A helical minibinder against Pneumocystis profilin

A single tyrosine, the only aromatic residue in the site, lay on a strand of profilin from Pneumocystis jirovecii, the target of a 65-residue minibinder. The site combined hydrophobic and basic strand residues with a neighboring helix. All structures and binding outcomes here were computed, not measured.

Target sequence: MSWGDYINKSLLETGKITNAAIASREGTSVWASNDGFSLGLDELKILASGFDDPTQILGSGFYLSGKKYVAIRVEGRSIYGKQGSESVYCVQTGKTIIIACFHKTTQTGEAVKIVETLSDYLISVGF

Starting binder: DEELLREFERFLRENEEYFSKAPTRRFFRSLLRAFKKASPERQEEMMATMKERLEALKEDEREQQ

Predicted complex (target, then binder):
Amino acid sequence: MSWGDYINKSLLETGKITNAAIASREGTSVWASNDGFSLGLDELKILASGFDDPTQILGSGFYLSGKKYVAIRVEGRSIYGKQGSESVYCVQTGKTIIIACFHKTTQTGEAVKIVETLSDYLISVGF
Amino acid sequence: DEELLREFERFLRENEEYFSKAPTRRFFRSLLRAFKKASPERQEEMMATMKERLEALKEDEREQQ
């Protein structure tokens, strides 16, 4: 499976995720994303650093594809953020960050389960 | 500015009921330290962001109920 296949089949095709990306854990490259969800490397670096020390994202927020999110929860391997009626759930694996946006009409727990399922799979195959 | 720093600290403490549910309580000291080191323009941005975050926490709590 390509990285694009993970974005499409595991995230977007569920009908619950509006934008998605997979990036390197260090925040240095975007491995896949859907069209119209364009992540800058400066945005990724700030997000990736938030898993280690969330001070900046708590105090200043973080940006994804030019949109500002405020961090609601930062717990271990995950960062959950909001921008208006949109939410984003980000999870780190050993080698990746999975990023998934969803509208408030999607139950947060459902979106989290979708992302965590892919995260667990990637971890199991060495990412 | 000490006055803006006091306002920021007061804002965090007055709304602790929302901020304590997230990791913000664990990072209060680092947030205050970062605020103190920031330029006045950055301090205003951090105040605005934290007000935004408060509204988002309130909305998130309603959605979780």

The binder's second helix laid Phe27, Ser30 and Leu31 against profilin's helix at Pro54, Thr55 and Leu58. Its third helix crossed the target's strands, from Lys68 to Tyr80 and Lys82. Each design applied swaps to the reference, the best binder so far, initially the starting sequence.

Swapping phenylalanine 27 to tyrosine and glutamine 64 to serine left the complex's predicted stability about the same. The new ring covered profilin's Pro54 and Leu58 like the old, suggesting room for a hydroxyl. Ser64 gave up only a glancing touch on the target's Thr108.

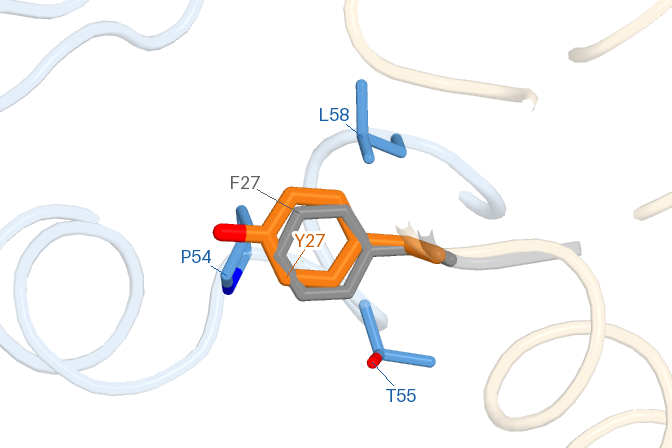
Phenylalanine 27 to tyrosine near profilin's Pro54, Thr55 and Leu58, with the old side chain gray, the new orange and target residues blue. Here and below, any dashes link polar atoms that lie close in one sampled model; the text goes by what most predictions agree on, which may be fewer bonds.

With arginine 26 to glutamine and arginine 53 to glutamate, modelled engagement fell sharply. No reliable pose emerged. Arg26 had only grazed the target's Val74, whereas Arg53 had lain against Val70 and Ala71 and hydrogen-bonded to the backbone of Ala71 and Ile72. Glutamate cannot donate such bonds, making it the likelier cause.

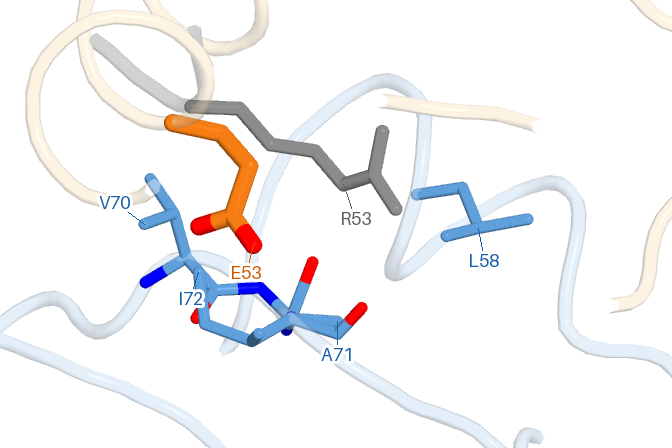
Arginine 53 to glutamate, overlaid on the earlier pose near profilin's Val70, Ala71 and Ile72.

The design combining leucine 31 to histidine with arginine 53 to tyrosine showed a large loss in predicted affinity. His31 kept the contact with profilin's Leu58 and added a hydrogen bond to its Gly59 backbone. Tyr53, however, retained only the contact with Ala71, and the missing backbone bonds plausibly outweighed that addition.

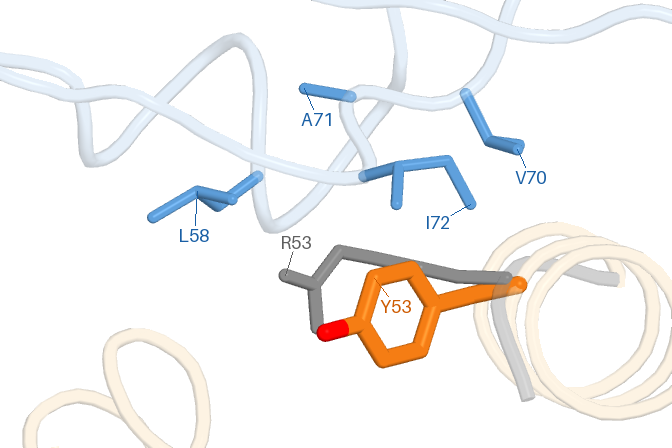
Arginine 53 to tyrosine beside profilin's Val70, Ala71 and Ile72.

With methionine 46 to leucine and aspartate 60 to leucine, the computed hold loosened greatly. Leu46 still met profilin's Gly59. Asp60 had formed a salt bridge with the target's Arg73 and a hydrogen bond with Tyr80; Leu60 rested against both but left Ile72. The binder shifted and its second helix lost several contacts, though neither swap could be singled out.

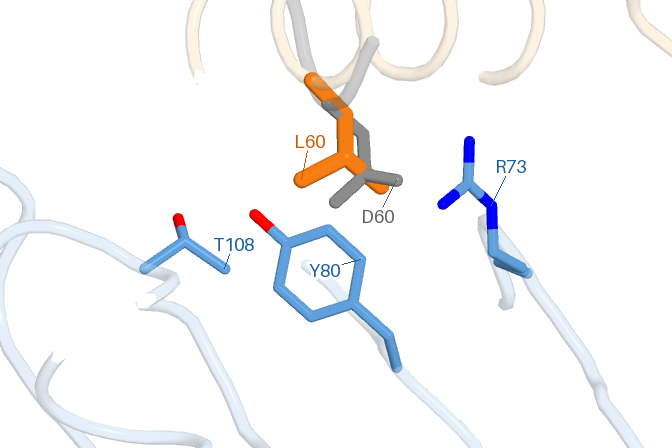
Aspartate 60 to leucine near profilin's Arg73, Tyr80 and Thr108, with the old binder overlaid on the new pose.

Phenylalanine 27 to histidine left the modelled complex about as stable as the reference. The smaller, more polar ring still lay on profilin's Pro54 and Leu58, so this patch apparently did not require a strictly hydrophobic partner.

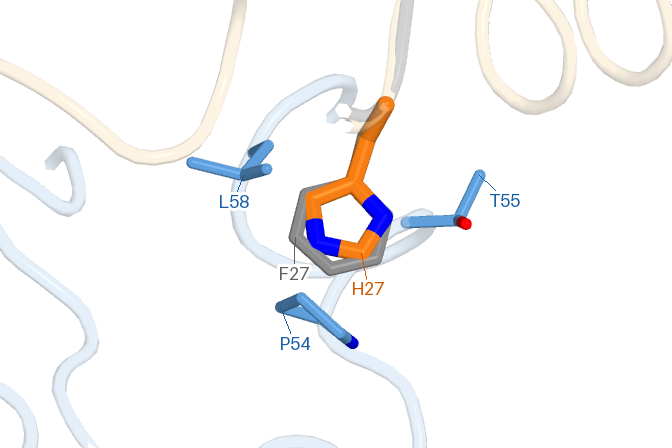
Phenylalanine 27 to histidine beside profilin's Pro54, Thr55 and Leu58.

Aspartate 60 to phenylalanine, together with glutamine 64 to asparagine, improved predicted engagement, and this design became the reference. Phe60 traded the aspartate's polar bonds for contact with profilin's Ile72, Arg73, Tyr80 and Lys82. A flat ring can cover both an aromatic neighbor and the long stems of basic residues, which may explain the fit. Asn64 hydrogen-bonded to the target's Thr108, and the binder's Glu59 reached Lys82, so the credit could not be divided.

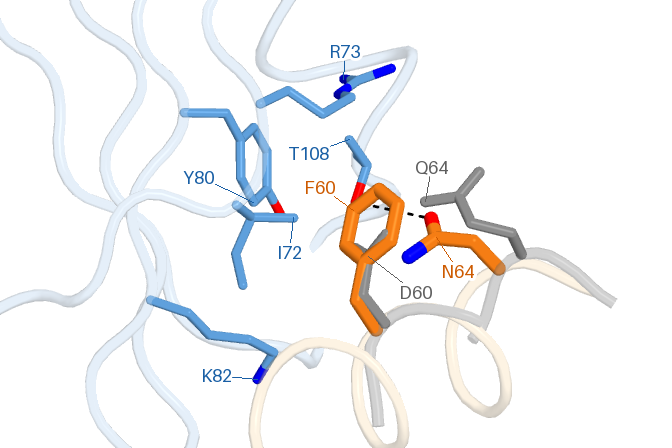
Aspartate 60 to phenylalanine and glutamine 64 to asparagine among profilin's Ile72, Arg73, Tyr80, Lys82 and Thr108.

The design with threonine 49 to tryptophan and phenylalanine 60 to valine lost much of its predicted affinity. The binder could not be placed with confidence. Thr49 had nestled against profilin's Gly59, Ser60 and Lys68, hydrogen-bonding to the lysine. Tryptophan may have crowded that spot, while valine lacked the ring's reach.

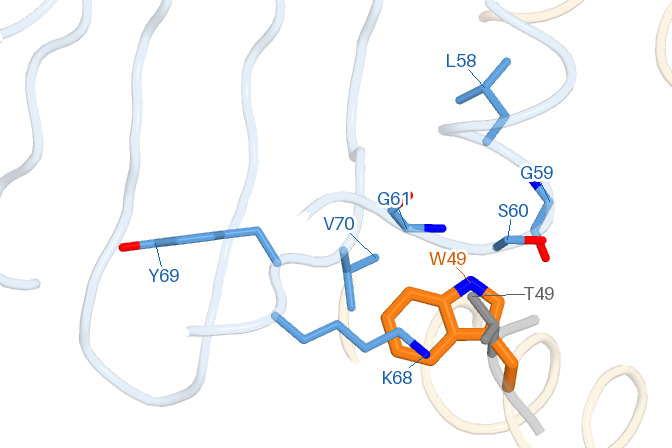
Threonine 49 to tryptophan near profilin's Gly59, Ser60 and Lys68.

With glutamate 52 to glutamine and arginine 53 to proline, the modelled hold slackened severely. The pose again became uncertain. Glutamine removed the charge that had paired with profilin's Lys68, while proline could not replace the arginine's bond to the Ala71 backbone and probably disturbed the binder's helix.

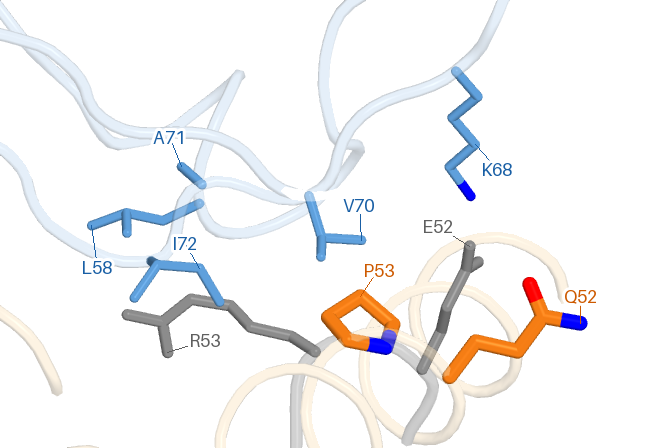
Glutamate 52 to glutamine and arginine 53 to proline, overlaid on the earlier pose near profilin's Lys68, Val70 and Ala71.

Phenylalanine 27 to tyrosine with alanine 56 to glutamate strongly destabilized the predicted complex. Tyr27 kept the ring's contacts and had been tolerated earlier, which cast suspicion on Glu56. Where alanine had met only profilin's Lys82, glutamate formed a salt bridge with it but also pressed on Val70 and Ile72, perhaps a costly setting for a charge. The binder's Pro23, Glu59 and Asn64 each lost a contact.

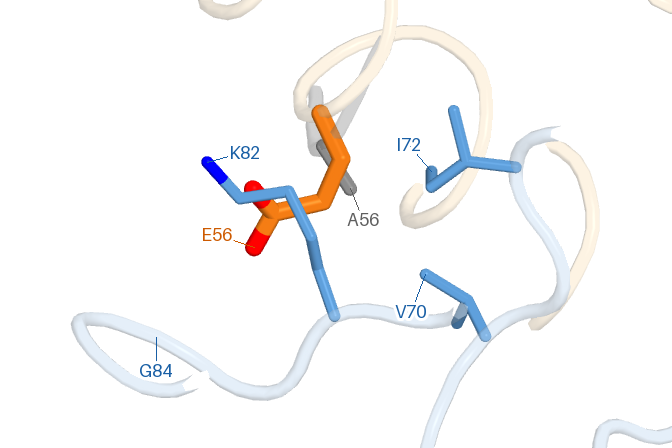
Alanine 56 to glutamate among profilin's Val70, Ile72 and Lys82.

Asparagine 64 to aspartate reduced computed engagement. The hydrogen bond to profilin's Thr108 disappeared, as did the contact between the binder's Glu59 and the target's Lys82. The two side chains are nearly identical in shape, so the added charge or the lost donor probably mattered.

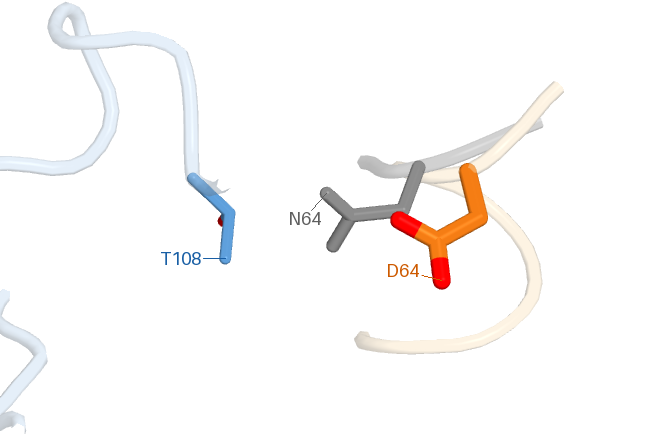
Asparagine 64 to aspartate near profilin's Thr108.

The design carrying arginine 53 to tryptophan and glutamate 63 to tryptophan suffered a large drop in predicted affinity. Trp53 preserved a bond to profilin's Ala71 backbone but moved from Val70 to Ile72, which the binder's Leu57 no longer touched. Trp63 forfeited the salt bridge with the target's Lys82 and only brushed Lys104. Either change could have been responsible.

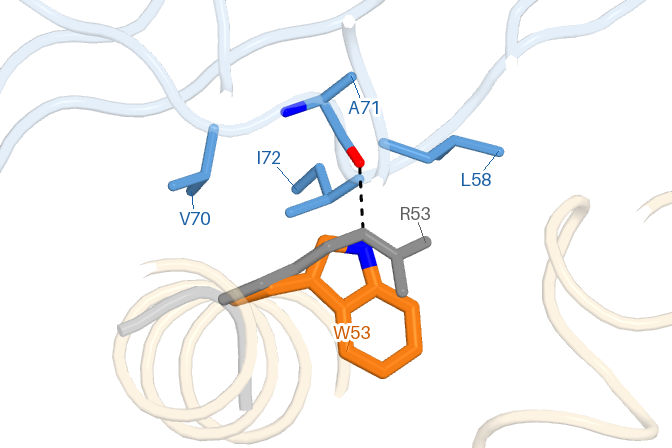
Arginine 53 to tryptophan beside profilin's Val70, Ala71 and Ile72.

With glutamate 52 to alanine, the predicted hold loosened. The salt bridge with profilin's Lys68 vanished and contact with Val70 dwindled. The binder's Arg53 gained a bond to the target's Ile72 backbone, but this apparently did not repay the lost charge pair.

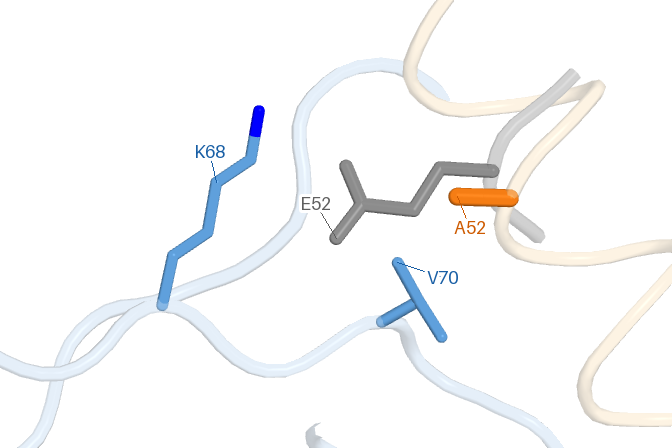
Glutamate 52 to alanine near profilin's Lys68 and Val70.

Proline 23 to serine with glutamate 52 to tyrosine greatly destabilized the modelled complex. Ser23 abandoned the proline's contacts with profilin's Leu58 and Val74, and Tyr52 lay against Val70 and Lys82 without pairing with Lys68. The binder shifted and shed further second-helix contacts, perhaps because both helices had lost an anchor.

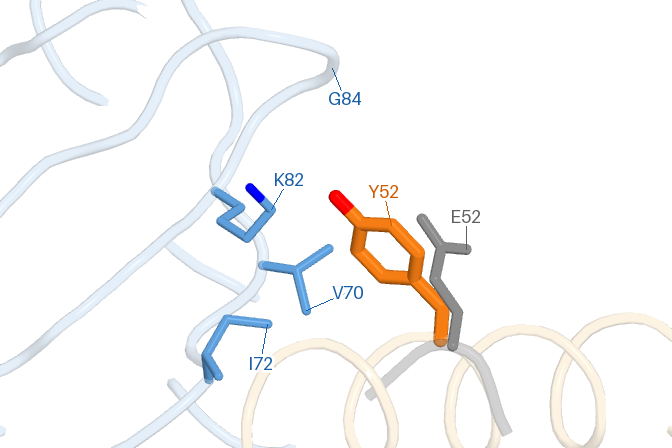
Glutamate 52 to tyrosine near profilin's Val70, Ile72 and Lys82, with the old binder overlaid on the new pose.

Threonine 49 to glutamine sharply reduced predicted engagement. This swap alone left no dependable pose. Glutamine can also hydrogen-bond, so the space by profilin's Gly59, Ser60 and Lys68 seemed to need a compact side chain, consistent with the tryptophan design.

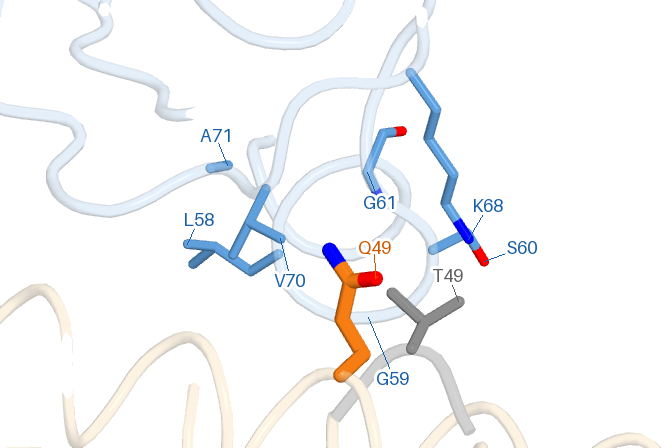
Threonine 49 to glutamine near profilin's Gly59, Ser60 and Lys68.

The design with phenylalanine 27 to arginine and leucine 57 to isoleucine showed little change in predicted affinity. Arg27 left profilin's Pro54 but kept Leu58 and hydrogen-bonded to the Val74 backbone, apparently an even trade. Ile57 met the target's Ile72 as leucine had.

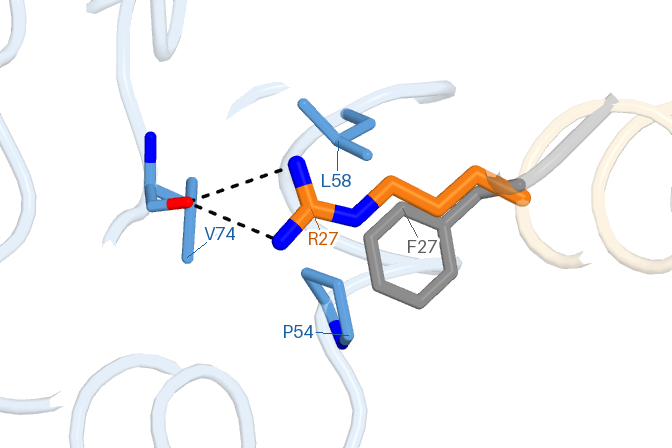
Phenylalanine 27 to arginine near profilin's Pro54, Leu58 and Val74.

With phenylalanine 28 to lysine, the computed hold tightened, and this design became the reference. Neither residue made lasting contact with profilin, so the interface did not explain the gain. An effect on the binder's own fold or surface was possible.

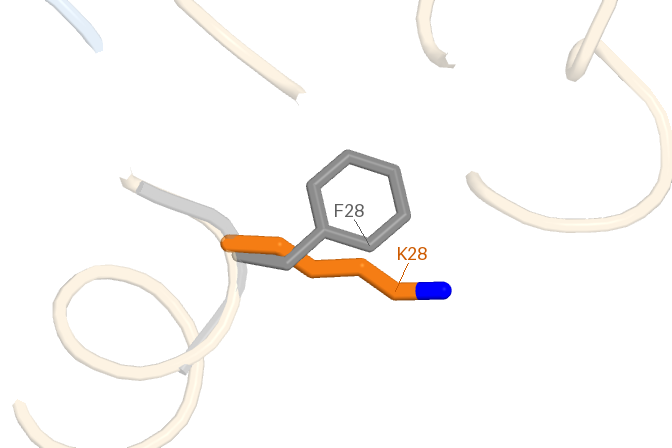
Phenylalanine 28 to lysine, with no target residue near enough to be drawn.

Alanine 22 to threonine with proline 23 to methionine destabilized the predicted complex. Thr22, in a binder loop, newly met profilin's Arg73 and hydrogen-bonded to its Ile72 backbone. Met23, however, lost the proline's contacts with Leu58 and Val74, and the binder's Leu31 also left Leu58. As in the serine design, losing the compact, rigid proline may have unseated the second helix.

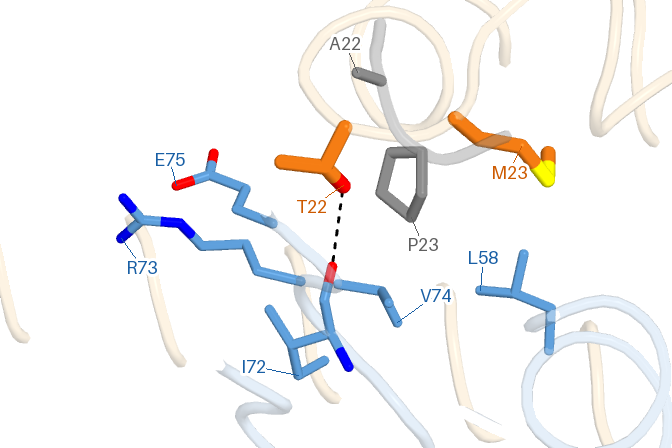
Alanine 22 to threonine and proline 23 to methionine near profilin's Leu58, Ile72, Arg73 and Val74.

The best design overall carried phenylalanine 28 to lysine, aspartate 60 to phenylalanine and glutamine 64 to asparagine. It was predicted to bind far better than the start, with a confidently modelled interface, although the Asn64 hydrogen bond was not evident in its final structure.

Final binder: DEELLREFERFLRENEEYFSKAPTRRFKRSLLRAFKKASPERQEEMMATMKERLEALKEFERENQ

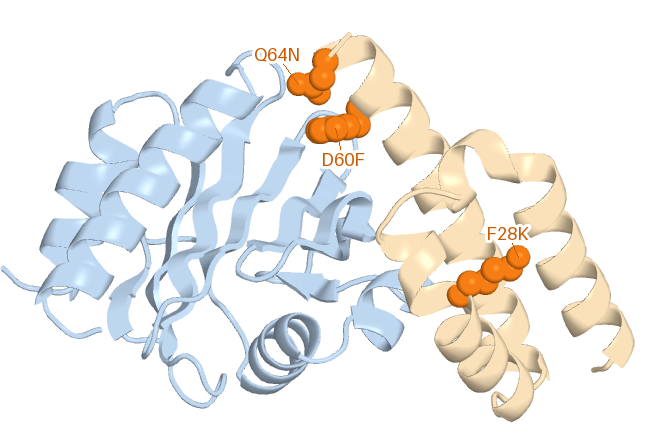
The final complex, with profilin pale blue, the binder pale orange and the side chains that differ from the start as orange spheres.

The predictions favored a binder whose third helix carried the interface: compact threonine at 49 against profilin's Gly59, Ser60 and Lys68, glutamate at 52 to pair with Lys68, and arginine at 53 to reach the Ala71 backbone. Further along, they favored small alanine at 56, an aliphatic residue at 57 on the target's Ile72, phenylalanine at 60 over Ile72, Arg73 and Tyr80, glutamate at 63 to pair with Lys82, and asparagine over aspartate at 64. On the binder's second helix, proline at 23 and leucine at 31 suited profilin's Leu58, position 27 accepted several side chains, and lysine was preferred at 28. Several of these preferences rested only on paired swaps. The changes to avoid were larger residues at 49, loss of the acid at 52, and replacement of Arg53 or Pro23, and a new salt bridge or hydrogen bond was no guarantee of better predicted binding.